Side-chain edits in an antibody against a winged helix-turn-helix domain

The starting design was an antibody Fv whose heavy chain (HC) and light chain (LC) both rested against a winged helix-turn-helix domain-containing protein from Helicobacter pylori. All structures and binding effects described here were model predictions, and experiments might show something different.

Target sequence: MTKVDAIKKVMEDNKGIVSWTILYNQIEKYYPSIRAPKEWEAGLRGVLYREIRNHKNFKKVGLSLYALLDYQKKS

Starting design: VH: QVQLKESGPGLVAPSQSLSITCTVSGFSLTDNDVNWVRQPPGKGLEWLGMIDVFGYTEYNSALKSRLSISKDNSKSQVFLKMNSLHTDDTARYYCARSEGSGMDYWGQGTTLTVSS VL: DIQMTQSPASLSASVGETVTITCRASGNIFGSLAWYQQKQGKSPQLLVYYTNRLQDGVPSRFSGSGSGTQYSLKINSLQPEDFGSYYCQHNFGSPYTFGGGTKLEIK

In silico complex, binder last:
């Protein structure tokens, strides 16, 4: 399972949207070795930001909030 | 090494505009968000706003109509503009880096005095 | 907007004592809370992020805890260098806000 796949799974568990805190606390469920590198949080952010810059998989939906591309905000 | 440094006018008359520049080094503005925070003399910290790695901005709701934050990634500079200054805007103004974990590096701050 | 209510506003304690500073959020911030220390005439410094994660170089006598709307910073075995002001700050999904601060004075 890639880090991208794990981020998707955490978002799916949270109705398509996460904060940084939700993502960092829950990602280990799908990526058990995620915390092995010392700077694992920065690495995970880099993955998320690269995907968003490339218009793949994820989008920013608010201050510190990120979602699946197909996420529809309830009004 | 990560550094941020604020540069501003020092003294400004009421009703005029403030412009402060934050020059950063040791990190890229495409990798980290930058926040603006102020502290009036003898008082607490007040978050003013931020600009994220993508260039999106968010502002303190009470001040939003007077604030504008922008950046130039190639120059490693973040800009704060505040219009319609009051004497109550007298404070020390900081820029601070964040990376989803809080504001881990702060500039030394620059003092703004709004006085006739 | 989520408001942070910090208490106490000021606190006097002796070296070697344990102190606790609290913050209450007006809505759930899901652990997205940081603590800062500010010494007189200096810039703030990050102590704790994500409720209970210590920033590198922060002594282990500092600890954070909490969930939902209730959060605390605990300083065990208070040292002379710990006096100053302390601020909580949330960074969850809305404009960030700081608590009002706690001035910690050493007796």

Residues are numbered sequentially along each chain, without an antibody numbering scheme. In CDR-H2, HC F54 lay against the target's helical residues Y49, I52 and R53, and HC D52 formed a salt bridge with target K60 on a strand. Both chains gathered around target L63 in a loop. HC E99 paired with target R45, while the light chain reached target S19, T21, Y24 and E41. Each variant was compared with the parent, meaning the best design up to that point.

HC E99F was predicted to bind worse than the starting design. The glutamate, in CDR-H3, had packed against target R45 and formed a salt bridge with it. Phenylalanine could not supply that negative charge, a likely reason for the loss, although the variant had no reliable pose in which to check this.

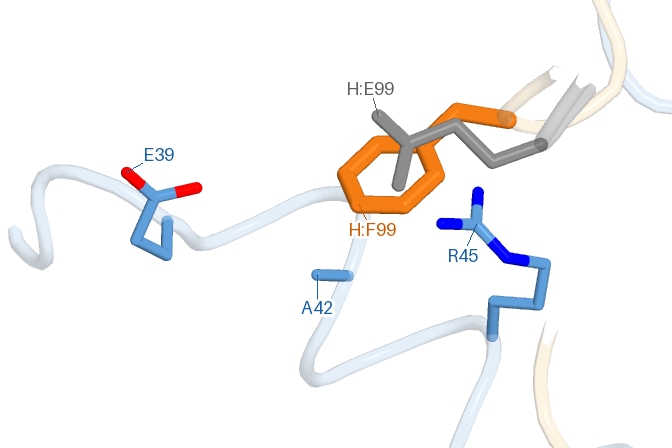
HC E99F near target E39, A42 and R45, with the old side chain in gray, the new one in orange and target residues in blue. Each close-up shows one of several predicted models, with close polar atoms joined by dashes; the text goes by what most predictions agree on, which may be fewer bonds.

HC T30L/D31E with LC G93N was expected to hurt greatly. In CDR-H1, HC T30 had made a backbone hydrogen bond to target R53 and HC D31 had grazed target Y49, while LC G93 in CDR-L3 had only skimmed target L63. Every replacement was larger, so crowding was possible, but the complex could not be placed with confidence and no single edit could be blamed.

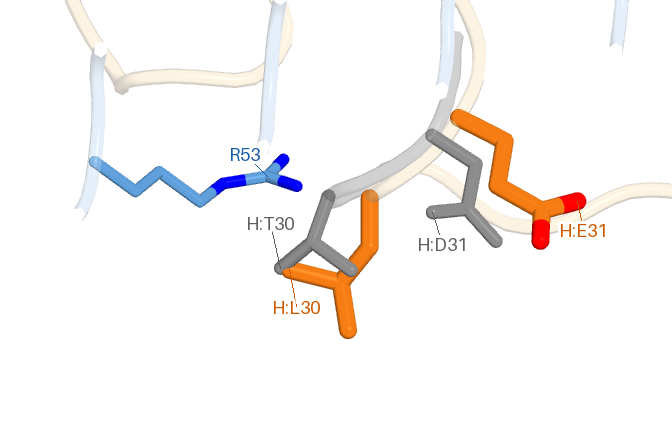
HC T30L/D31E shown with target R53.

The variant HC N32Y/Y56D with LC F30Q was predicted to bind better. HC N32 had lacked a steady contact, whereas the tyrosine reached target R45, packing against it and forming a hydrogen bond. HC 56 exchanged packing on target K60 for a salt bridge, and HC D52 stopped packing on that lysine. In CDR-L1, LC 30 went from brushing target T21 to resting on target I22. Polar partners suited the target's basic side chains, but the credit could not be divided among the edits. All three were carried into the new parent.

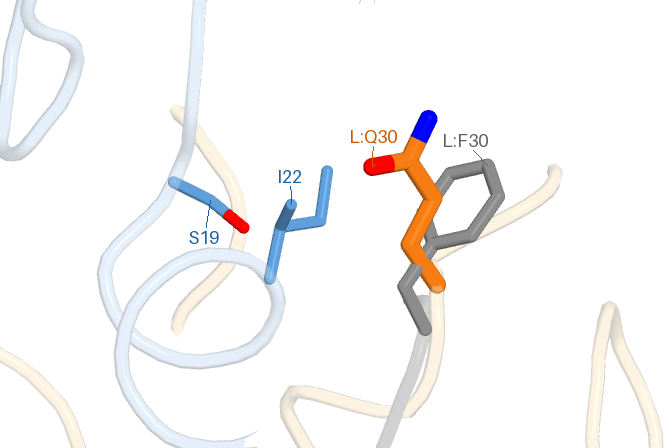
LC F30Q shown with target S19 and I22.

LC Y49K, a framework edit, was expected to help. The tyrosine had hydrogen-bonded to target E41 at the start but hardly reached it in this parent. Lysine formed a salt bridge there, and neighboring LC Y50 gained a hydrogen bond to the same glutamate, though HC E99 lost its packing on target R45. A flexible, positive side chain apparently suited this acidic spot, and the variant became the parent.

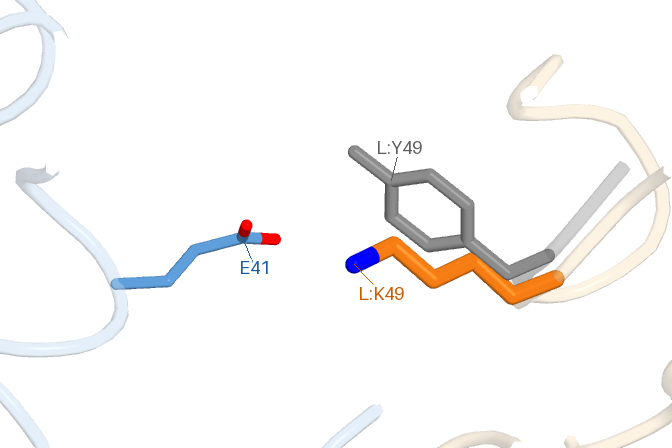
LC Y49K shown with target E41.

With LC S94A, predicted binding was worse. The CDR-L3 serine had packed against target L63. Alanine scarcely touched it, and LC Y96 lost its packing there too. New contacts elsewhere, including HC D52 against the same leucine, did not compensate. Even a hydroxyl seemed to matter to the fit around this loop.

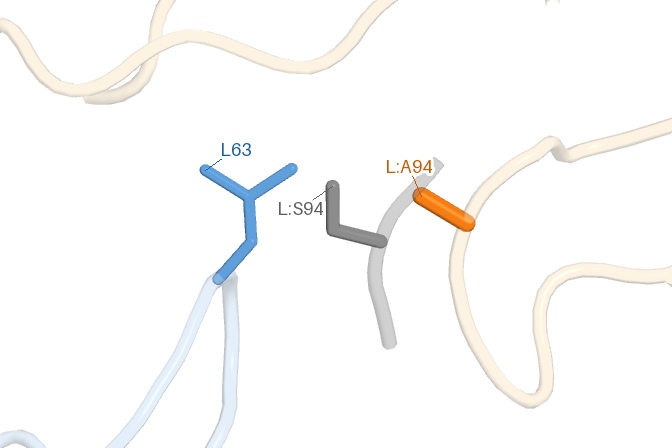
LC S94A shown with target L63.

HC F54Y with LC Q30A/Y96H was predicted to bind far worse. HC F54 had packed against target Y49, I52, R53 and K60. Tyrosine kept all but the arginine, and the backbone bond from HC T30 to that arginine also disappeared. LC Y96 had packed on target L63 and hydrogen-bonded to target S64, whereas histidine only grazed the leucine. LC 30 made slight contact before and after. With two regions weakened together, the cause could not be isolated.

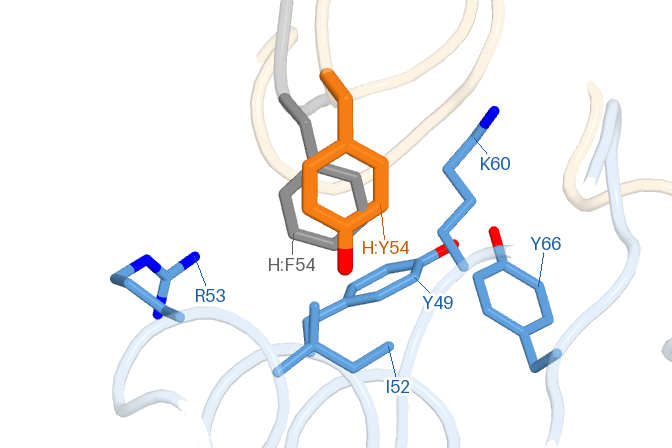
HC F54Y shown with target Y49, I52, R53, K60 and Y66.

HC F54Q on its own was expected to hurt severely. Of the phenylalanine's partners, glutamine retained only target Y49. Hydrogen bonds were rearranged across the interface: some formed, while those from HC T30 to target R53, HC Y32 to target R45 and LC S32 to target T21 were lost. A flexible polar amide was probably a poor substitute for a broad nonpolar ring.

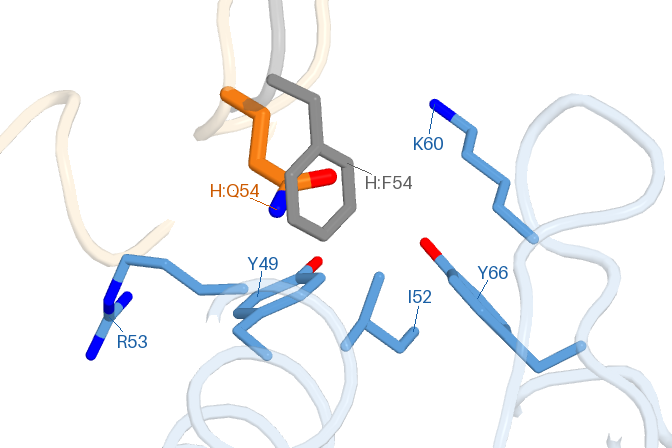
HC F54Q shown with target Y49, I52, R53, K60 and Y66.

HC D56L left predicted binding about the same, and the parent was retained. The aspartate's salt bridge to target K60 gave way to a leucine with no steady contact, while LC G93 gained a backbone-to-backbone hydrogen bond with target L63. The bridge thus looked dispensable, perhaps because HC D52 already paired with that lysine, or because the new bond offset it.

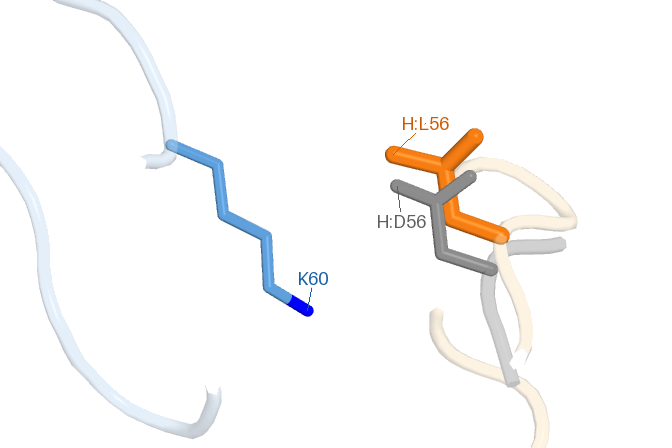
HC D56L shown with target K60.

For HC F54H, the prediction was much worse binding. Histidine packed on target Y49, K60 and Y66 but gave up target I52 and R53, and HC T30 again lost its backbone bond. A ring alone was evidently insufficient. The smaller, more polar imidazole seemed unable to cover the helix as phenylalanine had.

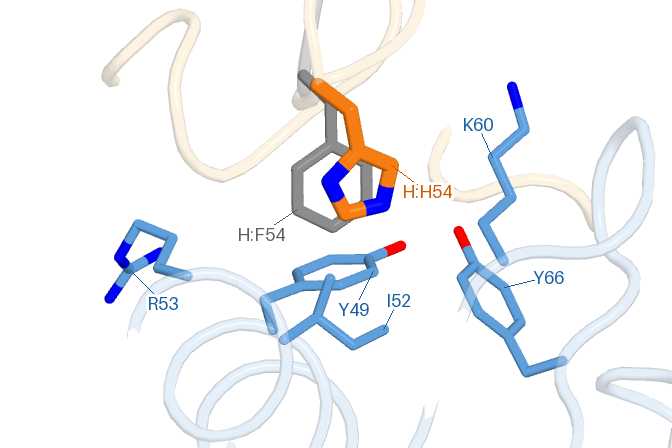
HC F54H shown with target Y49, I52, R53, K60 and Y66.

HC E58V was expected neither to help nor to hurt, and was not kept. Both glutamate and valine packed against target L63 from CDR-H2. This suggested that the leucine was meeting the carbon portion of the side chain, with the charge contributing little.

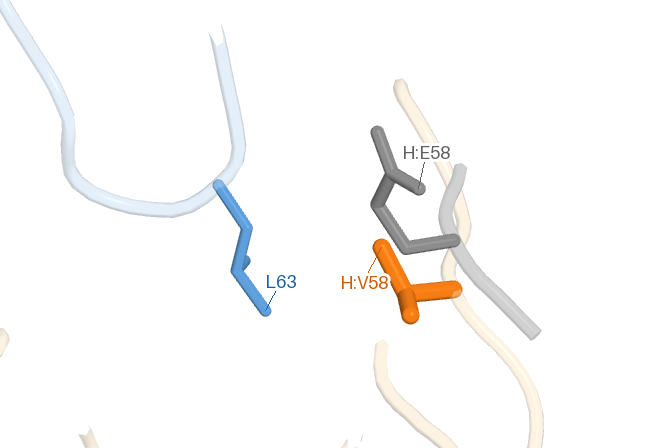
HC E58V shown with target L63.

LC Y96R was predicted to bind about as well as the parent, which stayed in place. Like tyrosine, arginine packed on target L63 and hydrogen-bonded to target S64. Elsewhere, LC Y50 lost its bond to target E41 and HC E99 regained packing on target R45. A long side chain with a polar tip could apparently do this job in either form.

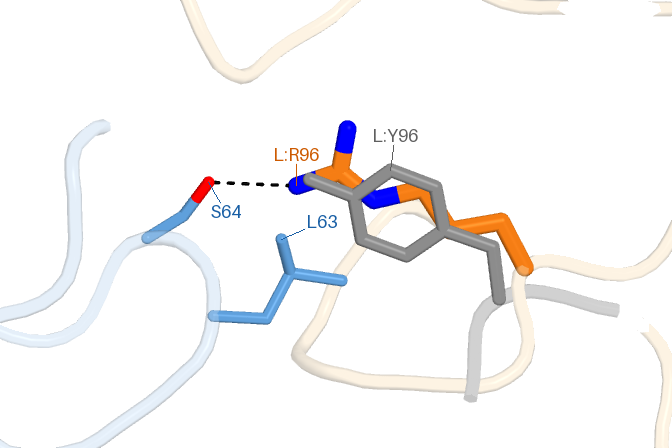
LC Y96R shown with target L63 and S64.

HC V53F/F54L with LC G31D was expected to hurt. The new phenylalanine at HC 53 added target I52 to the valine's contact with target Y49, but leucine at HC 54 held only target I52. LC 31 remained barely in touch with target T21. HC D56 lost its salt bridge, and a few contacts appeared elsewhere. Moving the ring one position along may not have replaced its original coverage, though the combined edits left this uncertain.

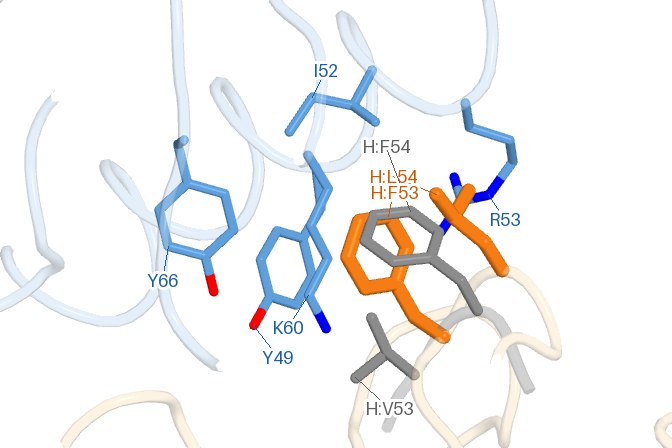
HC V53F/F54L shown with target Y49, I52, R53, K60 and Y66.

Much worse binding was predicted for HC D56N with LC S32R/R53D, and no dependable pose emerged. In the parent, HC D56 had paired with target K60, LC S32 had hydrogen-bonded to target T21, and LC R53 had grazed target W40 and E41. Since removing the charge at HC 56 had been tolerated earlier, suspicion fell on the light chain. Arginine might have crowded LC 32, or aspartate at LC 53 might have repelled target E41.

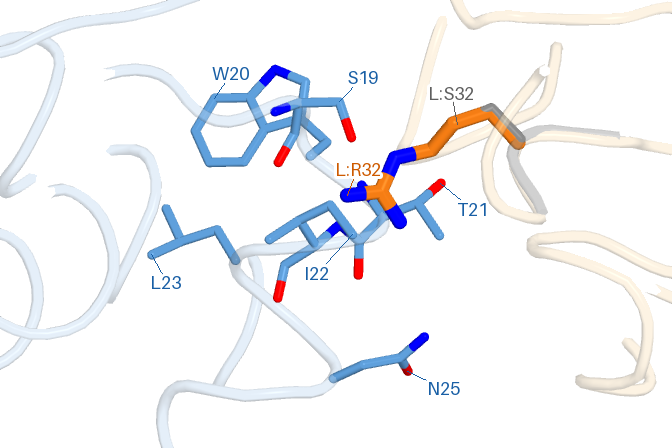
LC S32R, laid onto the parent's pose, shown with target S19, W20, T21, I22, L23 and N25.

HC F54S was predicted to bind far worse. Serine removed the ring that had spanned target Y49, I52, R53 and K60, and the variant could not be confidently positioned. The loss of so much nonpolar surface was the likely cause.

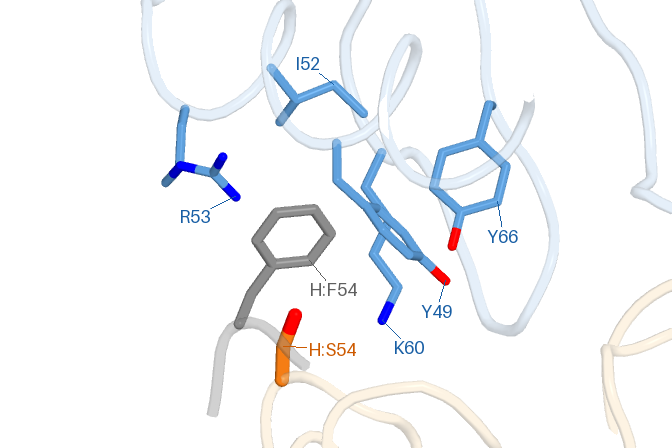
HC F54S shown with target Y49, I52, R53, K60 and Y66.

HC S101V was expected to help. The CDR-H3 serine had made no lasting contact, whereas valine packed against target W20 and Y24. Its compact, nonpolar branch presumably covered aromatic surface that had gone unused, and no other contact was lost. This variant became the parent.

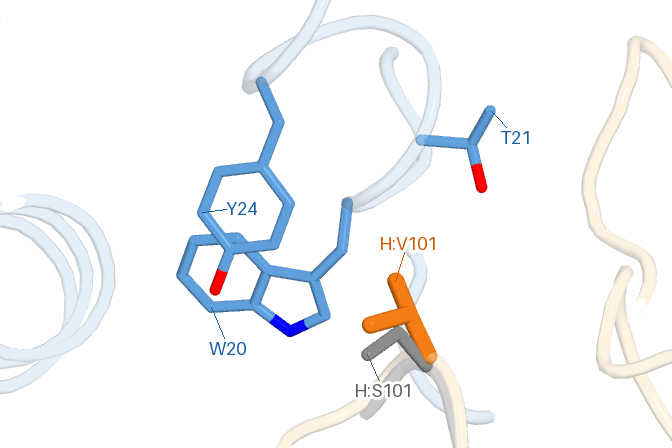
HC S101V shown with target W20, T21 and Y24.

LC S32D was predicted to bind much worse. Aspartate kept the serine's hydrogen bond to target T21 and added bonds to that residue's backbone and to target S19, while LC R53 gained a salt bridge with target E41. However, HC V101 came away from target W20 and Y24, and LC Y50 lost its bond to target E41. The added polar contacts probably could not repay the lost packing and the cost of stripping water from a charged group.

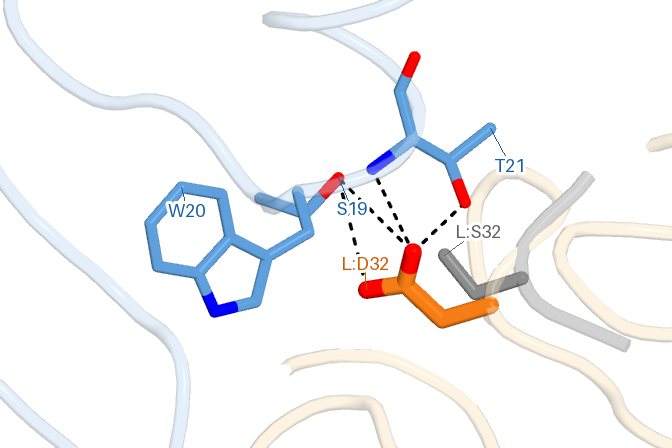
LC S32D shown with target S19, W20 and T21.

HC E58M made no appreciable difference to predicted binding and was not adopted. Methionine packed against target L63 as glutamate had, while LC S94 lost its packing there. As with valine, a more hydrophobic side chain brought no evident advantage.

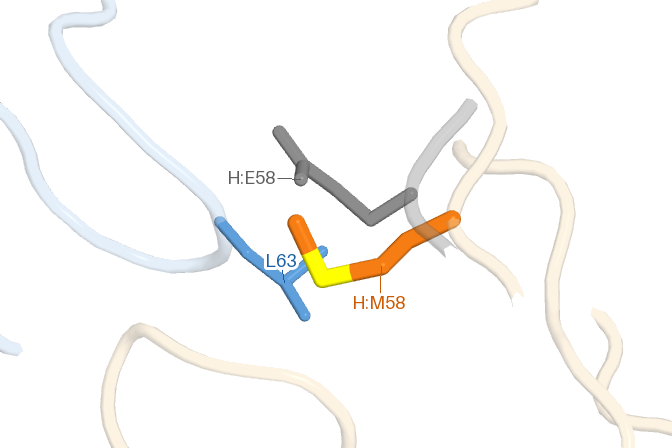
HC E58M shown with target L63.

The best design overall carried HC N32Y/Y56D/S101V and LC F30Q/Y49K. It was predicted to bind far better than the start, with a confidently modelled interface, although HC Y32 and LC Q30 were no longer among its steady contacts.

Final design: VH: QVQLKESGPGLVAPSQSLSITCTVSGFSLTDYDVNWVRQPPGKGLEWLGMIDVFGDTEYNSALKSRLSISKDNSKSQVFLKMNSLHTDDTARYYCARSEGVGMDYWGQGTTLTVSS VL: DIQMTQSPASLSASVGETVTITCRASGNIQGSLAWYQQKQGKSPQLLVKYTNRLQDGVPSRFSGSGSGTQYSLKINSLQPEDFGSYYCQHNFGSPYTFGGGTKLEIK

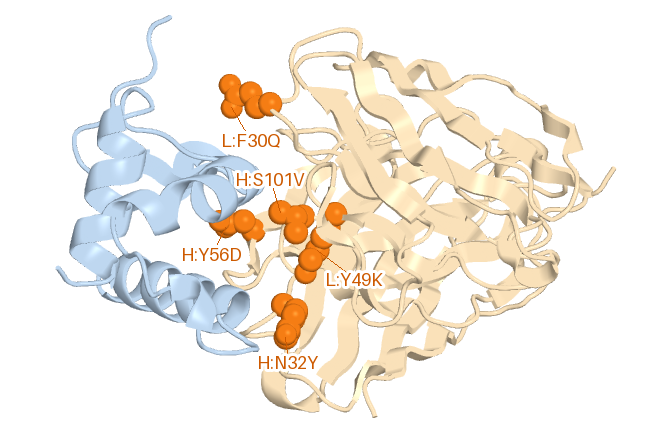
The whole final complex, with the target in pale blue, the binder in pale orange and side chains that differ from the start as orange spheres.

Taken together, the predictions favored phenylalanine at HC 54 across target Y49, I52, R53 and K60, and a compact hydrophobe at HC 101 against target W20 and Y24. They also favored complementary charges, with glutamate at HC 99 for target R45 and lysine at LC 49 for target E41. Around target L63 and S64, serine was preferred to alanine at LC 94, and either tyrosine or arginine served at LC 96. HC 58 accepted varied side chains, and the charge at HC 56 appeared optional. The changes to avoid were smaller or more polar replacements at HC 54, phenylalanine in place of the acid at HC 99, and a charged residue in place of the small, neutral serine at LC 32, even where it added hydrogen bonds.